# Reshaping a nanobody against an anti-sigma factor antagonist

The starting design was a 119-residue nanobody that met its target, an anti-sigma factor antagonist from Streptosporangiales, with its CDR loops and one face of its framework. The structures and outcomes here were computed rather than measured, so read every effect on binding as a prediction.

Target sequence: MTLIDTAPLGGATASAPAGSALTLIHLCGDIDIFTTSQLRQRLLDALDYSTGLLVLNLSQVTFCGAGGLGVLIGVQGRARARGITLALTGVPLRVARLLRITGLDRRLPIMA

Starting nanobody: QVQLQESGGGLVQPGGSLRLSCAASGFTFDDYLDSWVRQAPGEGREWVSSISSRSGSTYYADSVKGRFTIARDNVKNTLYLLMDSLKSDDTAVYYCARMDLDRTGRNSWGQGTQVTVSS

Predicted structure:
Amino acid sequence: MTLIDTAPLGGATASAPAGSALTLIHLCGDIDIFTTSQLRQRLLDALDYSTGLLVLNLSQVTFCGAGGLGVLIGVQGRARARGITLALTGVPLRVARLLRITGLDRRLPIMA
Amino acid sequence: QVQLQESGGGLVQPGGSLRLSCAASGFTFDDYLDSWVRQAPGEGREWVSSISSRSGSTYYADSVKGRFTIARDNVKNTLYLLMDSLKSDDTAVYYCARMDLDRTGRNSWGQGTQVTVSS
């Protein structure tokens, strides 16, 4: 059973006792002013079903603007308040550079 | 699918140490994340630590940094959690899990091992 999500966001599973302690969400496409509102809502919904670690796989993300980084920061704050760790994997080089420049790579674990 | 079996739990005094083991068998993907997750009585599951299959990089929750060490023995296909300086707050059932990072994000879970820290 997948806790997420709409295609193309990929899926996760879990028959964890009370929600999902380990969840993976695949993100894809452009993360820009046209998509950030929907992305934010989907990530907040995922937090409602997560209890431990939420991993975002960015390997299929083609563009991520400042608004996208803002969504990640906001979701991280909500996750921390709920005791959930938000982490990234599959981060494209261009996105990794943006995370480094903004210092966000020190606030979000990047699991390679 | 991979099958996971934890062992090494037990009763220990505050300040003590334990080593948990998680034996993996069956097929597995090349790119995965091995994790320890714990659940205290009456609480939700809390992520403790992870180690990546590709890089071997380790990650820890703030509550255990400096006290716990995650390691993997690829020859024995066994994941370890070395717990030092144990506190009563560490009392929980500890589960190991393997997350497929490539496609599905599916987790394989062990059955759990009880760790109790009390004087």
């Amino acid at each position: 059973m997948t806790l997420i999500d709409t295609a193309p966001l990929g899926g996760a599973t879990a028959s964890a006792p009370a929600g999902s302690a380990l969840t993976l969400i695949h993100l894809c496409g452009d993360i820009d002013i046209f998509t950030t509102s929907q992305l934010r809502q989907r990530l907040l919904d995922a937090l409602d079903y997560s209890t431990g670690l939420l991993v975002l796989n960015l390997s299929q993300v083609t563009f991520c603007g400042a608004g996208g980084l803002g969504v990640l920061i906001g979701v991280q704050g909500r996750a921390r308040a709920r005791g959930i760790t938000l982490a990234l994997t599959g981060v494209p080089l261009r996105v990794a550079r943006l995370l480094r420049i903004t210092g966000l790579d020190r606030r979000l674990p990047i699991m390679a | 699918q991979v099958q996971l079996q934890e062992s090494g739990g037990g009763l220990v005094q505050p300040g003590g140490s334990l080593r948990l083991s998680c034996a993996a068998s069956g097929f597995t993907f090349d790119d995965y994340l091995d994790s320890w997750v714990r659940q205290a009585p009456g609480e939700g599951r809390e992520w403790v630590s992870s180690i990546s299959s590709r890089s071997g990089s380790t990650y820890y929750a703030d509550s255990v940094k400096g006290r716990f060490t995650i390691a993997r023995d690829n020859v024995k296909n066994t994941l370890y959690l070395l717990m030092d300086s144990l506190k009563s707050d560490d009392t929980a059932v500890y589960y190991c899990a393997r997350m497929d990072l490539d496609r599905t994000g599916r987790n394989s879970w062990g059955q759990g091992t009880q760790v109790t820290v009390s004087s």

Numbering runs sequentially along each chain and follows no antibody scheme. Target L22, a strand leucine, lay among the nanobody's S35, V37, M99, N107 and W109. Framework W47 rested against target G52, L53 and T85. The nanobody's L33 and Y59 met M111 near the target's C-terminus, while the CDR3 backbone at L101 and R103 hydrogen-bonded to target N57 and H26.

Each variant was built on the baseline, the best design up to that point, beginning with this one. All replacements were in the nanobody.

## 1. S35D and R106S

With S35D in CDR1 and R106S in CDR3, the variant came out far behind in the prediction. S35 had lain against target L22, whereas R106 had no lasting contact. The variant could not be placed reliably. Burying a charged aspartate beside leucine is a plausible cause, though it was not isolated.

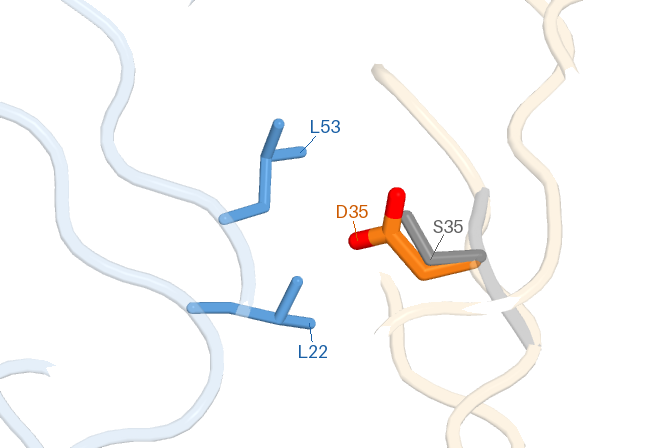
S35D near target L22 and L53, with the variant laid onto the earlier pose, the old side chain gray, the new one orange and target residues blue. The close-ups each come from a single predicted structure, whose polar contacts are dashed; the text counts only contacts that most of the models share.

## 2. S35Y and M99I

S35Y, paired with M99I in CDR3, also fell far behind in the prediction. Both original residues had touched target L22, and M99 extended along T23 and L24. No dependable pose emerged. A bulky ring and a branched side chain may have fitted poorly where a small serine and flexible methionine had been.

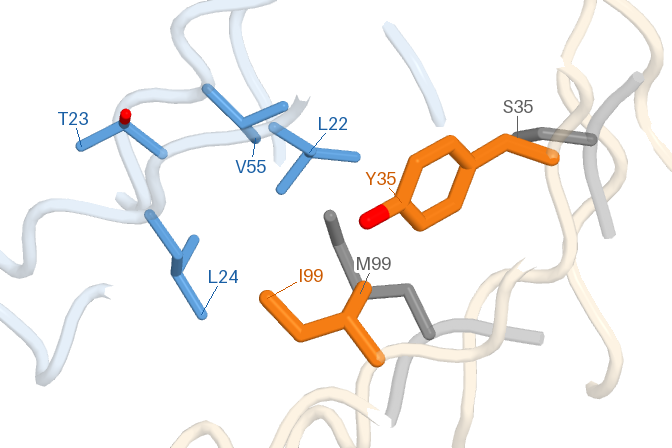
M99I and S35Y with target L22, T23, L24 and V55.

## 3. A97W and N107W

The prediction put the CDR3 pair A97W and N107W far behind. A97 had grazed target L22, while N107 had leaned on it and hydrogen-bonded to its backbone. The tryptophans may have overcrowded this space, but the variant's placement was too uncertain to tell.

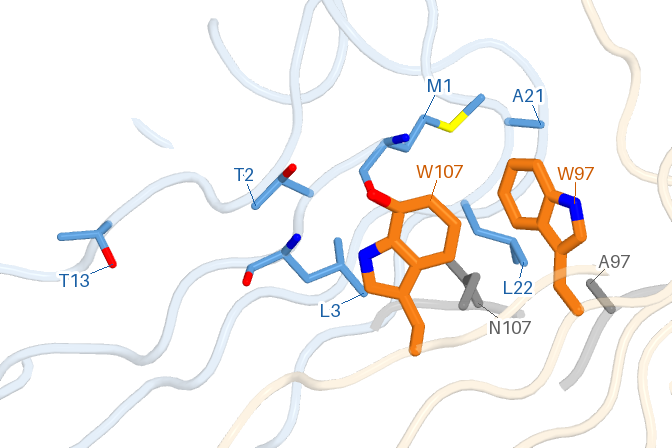
N107W and A97W with target residues including T2, A21 and L22.

## 4. R54N and N107Y

R54N in CDR2, together with N107Y, came out behind in the prediction. Position 54 lost a faint contact with target A112. Y107 gave up asparagine's hydrogen bond and only brushed target L9, G19 and L22, so the larger ring apparently offered little in return.

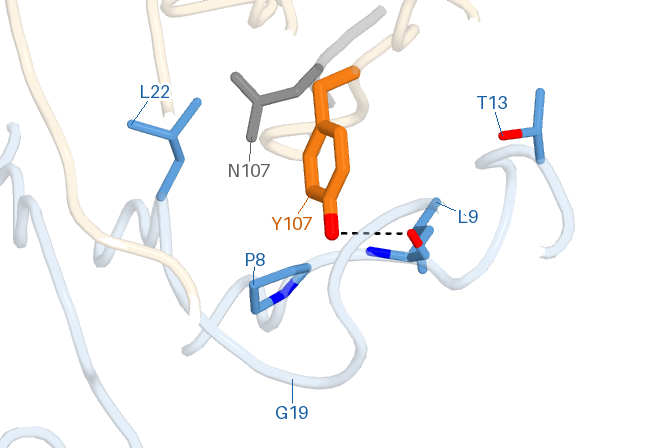
N107Y with target residues including L9, G19 and L22.

## 5. S52A, T104P and N107D

Combining S52A, T104P and N107D left the prediction about level. A52 in CDR2 settled against target A112, and P104 in CDR3 reached target H26. D107, however, left target L22 for L9, and the backbone bond to H26 passed from nanobody R103 to D102. Gains and losses may have cancelled, and the starting design remained the baseline.

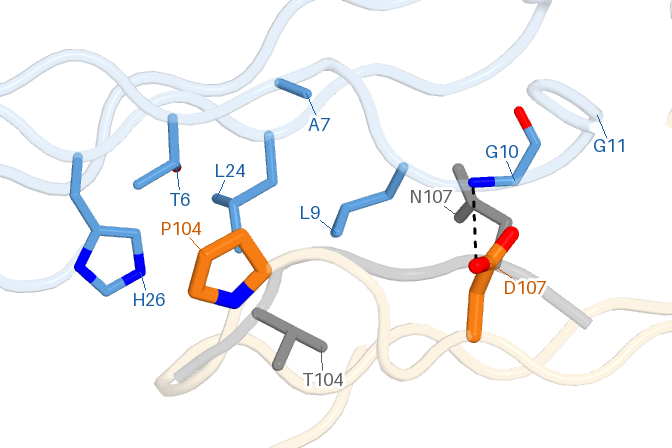
T104P and N107D with target residues including L9, L24 and H26.

## 6. S50V and N107W

The variant carrying S50V in CDR2 and N107W landed far behind in the prediction. S50 had lightly touched target L53 and M111, but the new contacts could not be established. Both variants containing W107 lacked a reliable pose, which suggested, without proving, that tryptophan was too large there.

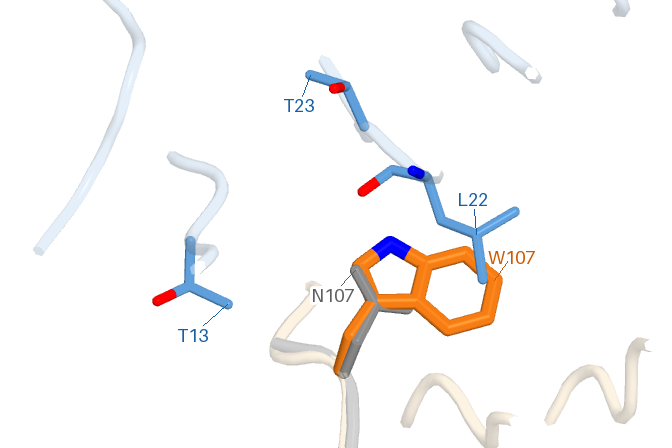
N107W near target T13, L22 and T23, with the variant laid onto the earlier pose.

## 7. S52P and G105A

S52P and G105A came out ahead in the prediction and formed the new baseline. Where serine had grazed target A112, proline sat against both M111 and A112. Its nonpolar ring may have suited the methionine while stiffening CDR2. In CDR3, position 105 lost a faint touch on target L24, and N107 eased away from L22's side. The contacts pointed toward proline, though neither replacement was tested alone.

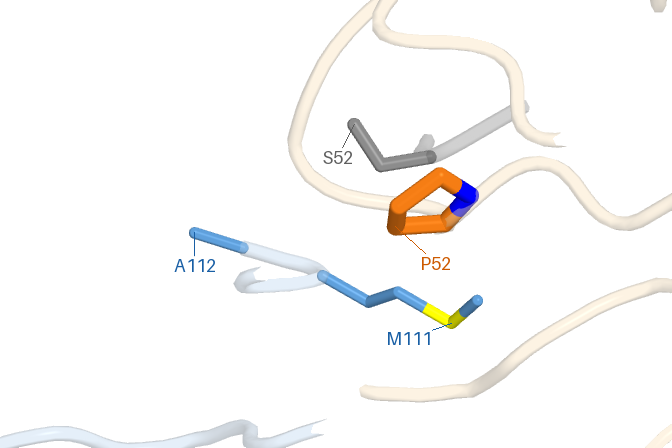
S52P with target M111 and A112.

## 8. D31N, D100E and R103Y

Adding D31N in CDR1, with D100E and R103Y in CDR3, moved the design ahead in the prediction, and all three were kept. Position 31 still had no stable contact, and position 100 still skimmed target L24. Position 103 went from brushing target L24 and H26 to brushing H26 alone. These contacts did not explain the gain.

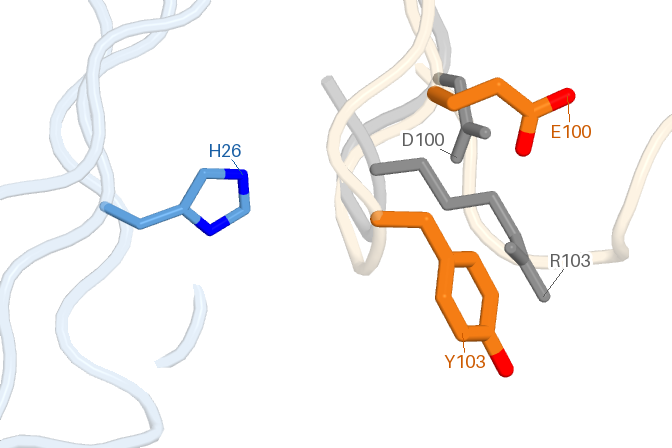
R103Y and D100E with target H26.

## 9. Y59A and N107F

Y59A with N107F finished about even in the prediction and was not kept. In CDR2, alanine retained target P109 but lost M111 and tyrosine's hydrogen bond to the I110 backbone. The pose shifted, and nanobody S57 formed its own backbone bond to I110, perhaps compensating. F107 lay against target L22, giving up asparagine's bond to it and a contact with P8.

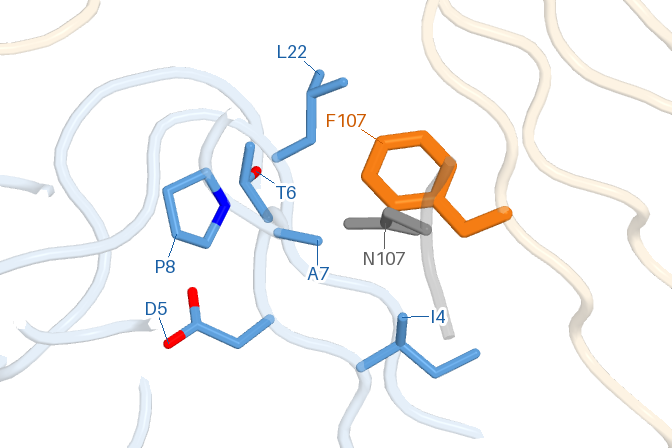
N107F with target residues including I4, P8 and L22.

## 10. Y59A and Y103M

Pairing Y59A with Y103M also drew about level in the prediction, leaving the baseline unchanged. Again the pose moved, with nanobody S57 and S55 bonding backbone to backbone with target I110 and A112. The M103 backbone bonded to target H26. CDR2 seemed able to offset the missing ring through main-chain pairing.

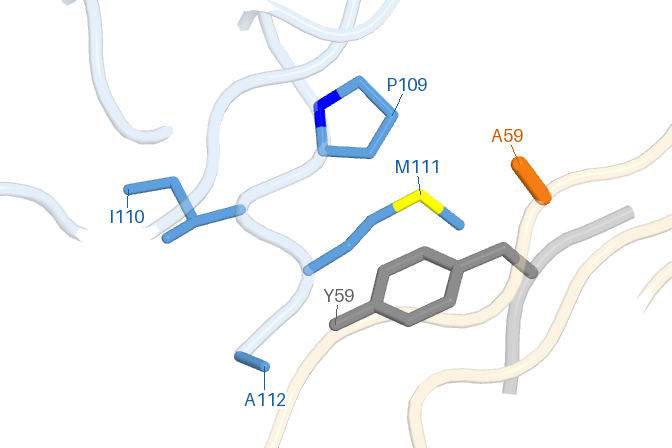
Y59A with target P109, I110, M111 and A112.

## 11. T104P and N107I

The prediction placed T104P with N107I ahead, making this the new baseline. Position 107 exchanged its contact with target P8 and its bond to L22 for contact with T2. P104, like the threonine before it, had no lasting partner, but neighboring Y103 and A105 now lay against target T6 and I4. Proline may have shaped the loop while isoleucine supplied a nonpolar surface for the target's N-terminal stretch.

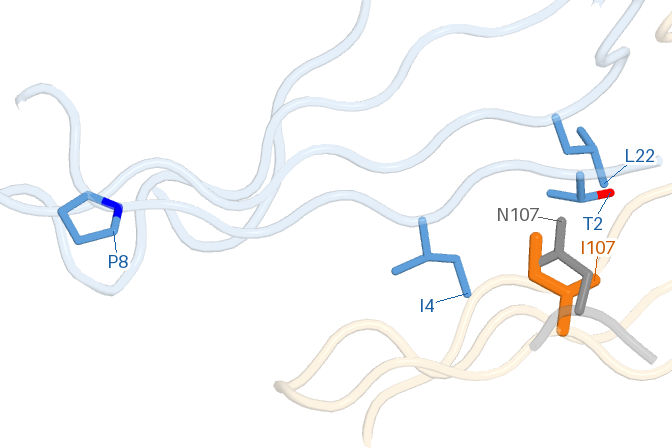
N107I with target T2, I4, P8 and L22.

## 12. L101D and Y103P

L101D and Y103P came out far behind in the prediction. D101 touched target L24 and hydrogen-bonded to H26 and N57, the partners of the old leucine's backbone. P103 lost tyrosine's contacts with target T6 and H26, including the backbone bond. Proline lacks both an aromatic ring and a backbone NH, which may have mattered, as may the cost of drawing aspartate out of water.

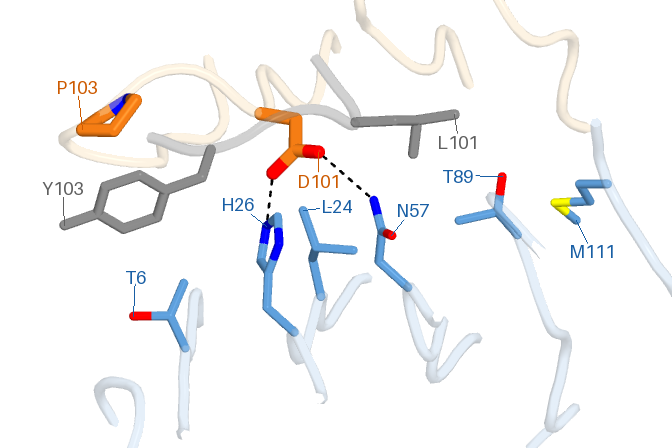
L101D and Y103P with target residues including T6, L24, H26 and N57.

## 13. S55L and Y103L

With S55L and Y103L, the design fell behind in the prediction. In CDR2, leucine had no hydroxyl to preserve serine's bond to the target A112 backbone. L103 touched target I4 and H26 but lost T6 and the backbone bond to H26. The pose shifted, and nanobody I107 left target T2, so either loop could have contributed.

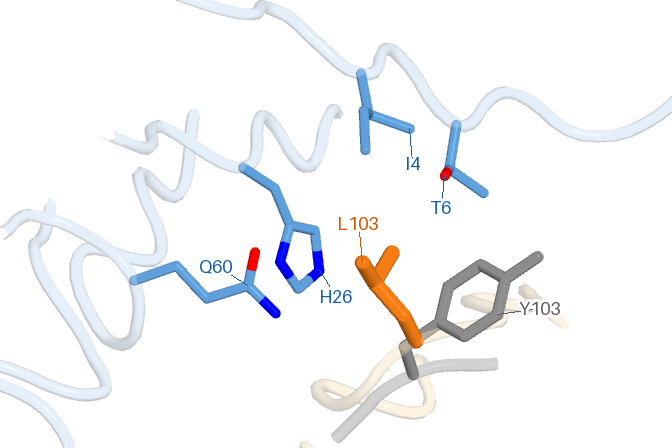
Y103L with target I4, T6, H26 and Q60.

## 14. M99I, E100F and Y103L

The CDR3 set M99I, E100F and Y103L ended behind in the prediction. The shorter isoleucine kept target L22 but no longer reached L24, which F100, like glutamate, merely skimmed. L103 again traded target T6 for I4 and lost its bond to H26. In the shifted pose nanobody I107 lost target T2, suggesting a less well seated loop.

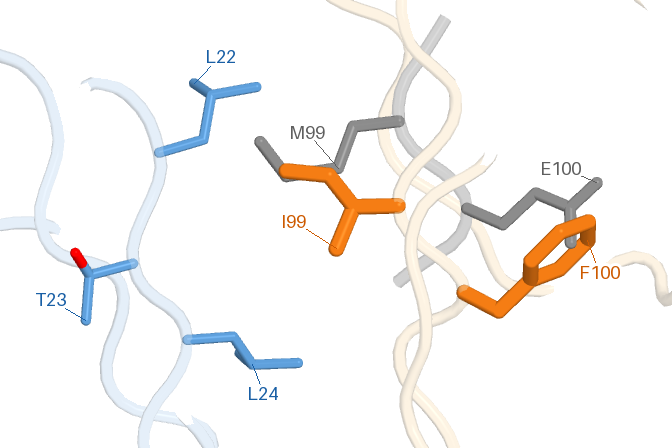
M99I and E100F with target L22, T23 and L24.

## 15. P52S and R54K

The reversion P52S, alongside R54K, came out behind in the prediction. Serine bonded to the target A112 backbone in place of proline's close fit against M111 and A112, and nanobody Y59 lost target P109. Lysine, like arginine, only grazed A112, making the missing proline the likelier cause.

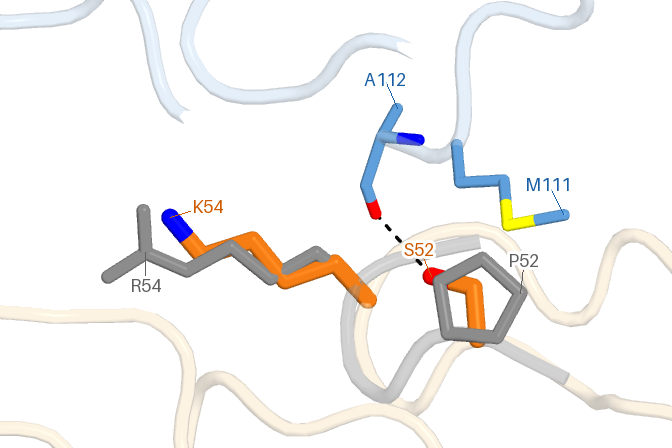
P52S and R54K with target M111 and A112.

## 16. L33Y and A105L

L33Y in CDR1 and A105L in CDR3 dropped far behind in the prediction. Y33 kept target M111, added V55, and hydrogen-bonded to T89 and the M111 backbone. L105 spread from target I4 to T2, L24 and H26. Yet the pose shifted: nanobody P52 lost M111, and Y59 lost target P109 and its bond to I110. The larger residues may have gained their contacts by displacing CDR2.

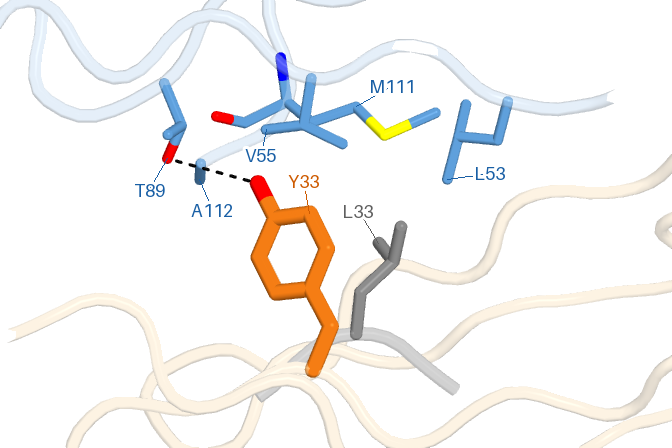
L33Y with target residues including V55, T89 and M111.

## 17. L33F and Y103L

The prediction left L33F with Y103L behind. F33 added target V55, but nanobody P52 and Y59 again lost target M111 and P109, suggesting that a ring at position 33 crowded CDR2 even without a hydroxyl. L103 also gave up target T6 and the H26 bond, while neighboring A105 lost target I4.

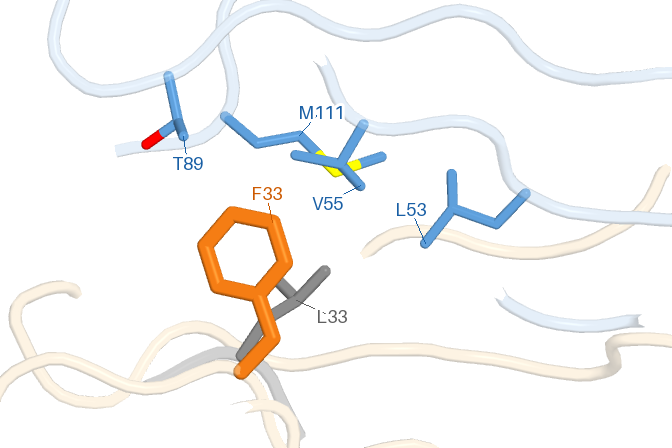
L33F with target L53, V55, T89 and M111.

## 18. P52S and A105Y

P52S combined with A105Y came out behind in the prediction. Serine again replaced proline's nonpolar contacts with a bond to target A112. Y105 lay on target L24 and H26 instead of I4. As the pose moved, nanobody Y103 and I107 lost target T6 and T2, an exchange that apparently did not pay.

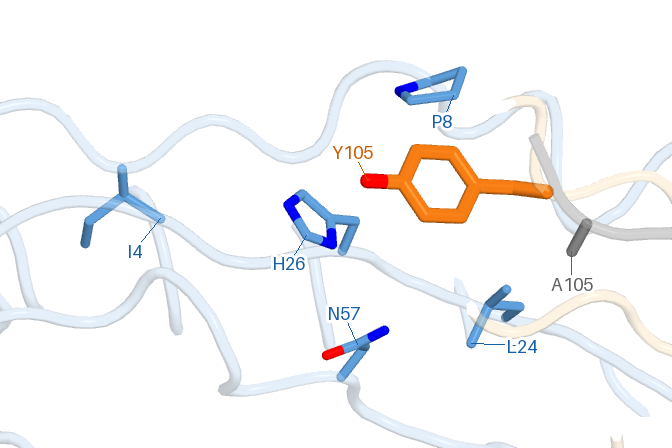
A105Y with target residues including I4, L24 and H26.

## 19. P52A, R54V and A105N

Together, P52A, R54V and A105N finished behind in the prediction. A52 kept target A112 but lost M111, and V54 had no lasting contact. N105 left target I4 to touch L24 and hydrogen-bond to H26, while neighboring Y103 lost target T6. The new polar contact seemingly could not offset losses at both ends of the target chain.

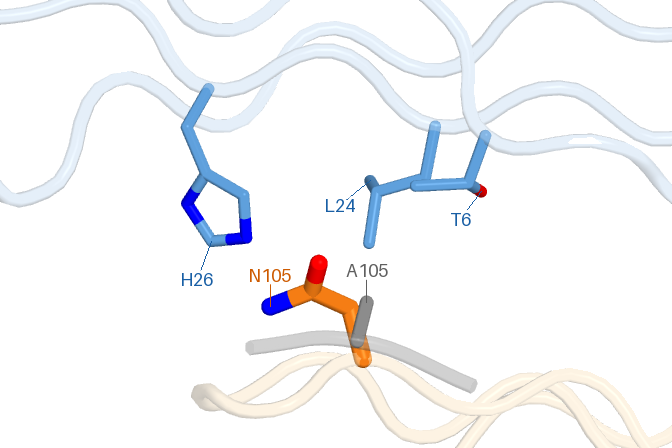
A105N near target T6, L24 and H26, with the old nanobody laid onto the new pose.

## The final design and what the target wants

Variant 11 was the best overall and came out far ahead of the starting design in the prediction, with a confidently modeled interface. It carried D31N, S52P, D100E, R103Y, T104P, G105A and N107I.

Final nanobody: QVQLQESGGGLVQPGGSLRLSCAASGFTFDNYLDSWVRQAPGEGREWVSSIPSRSGSTYYADSVKGRFTIARDNVKNTLYLLMDSLKSDDTAVYYCARMELDYPARISWGQGTQVTVSS

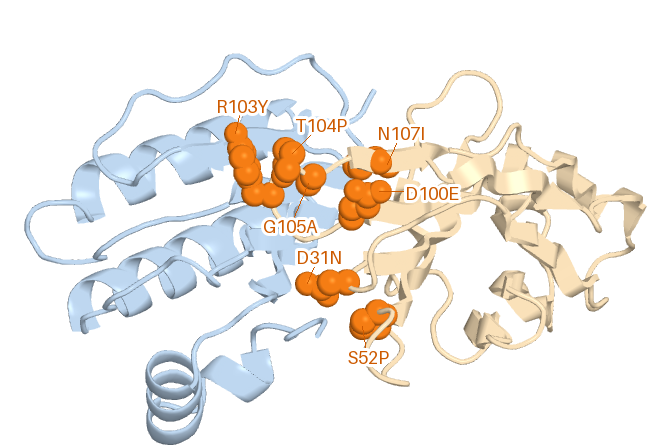
The whole final complex, with the target pale blue, the nanobody pale orange and side chains that differ from the start as orange spheres.

The predictions favored a largely nonpolar seat for target L22, built from nanobody S35, V37, W47, M99 and W109. Polar links accompanied it, including CDR3 backbone bonds from L101 and Y103 to target H26, another from L101 to N57, and a salt bridge from framework D62 to target R80.

Against the target's C-terminus, they favored leucine at nanobody position 33, proline at 52 and a hydrogen-bonding serine at 55. Tyrosine at 59 fitted, but appeared replaceable when the backbone took over. Against the target's N-terminal stretch, they favored a CDR3 combining aromatic Y103, rigid P104, small A105 and aliphatic I107.

The predictions disfavored variants with charge or bulk at nanobody position 35, aromatic rings at 33, isoleucine at 99, leucine or proline at 103, residues larger than alanine at 105, or tryptophan at 107. Because replacements always came in groups, each preference remains an inference. Extra contacts alone were a poor guide: the favored design engaged both ends of the target chain while keeping L22 seated.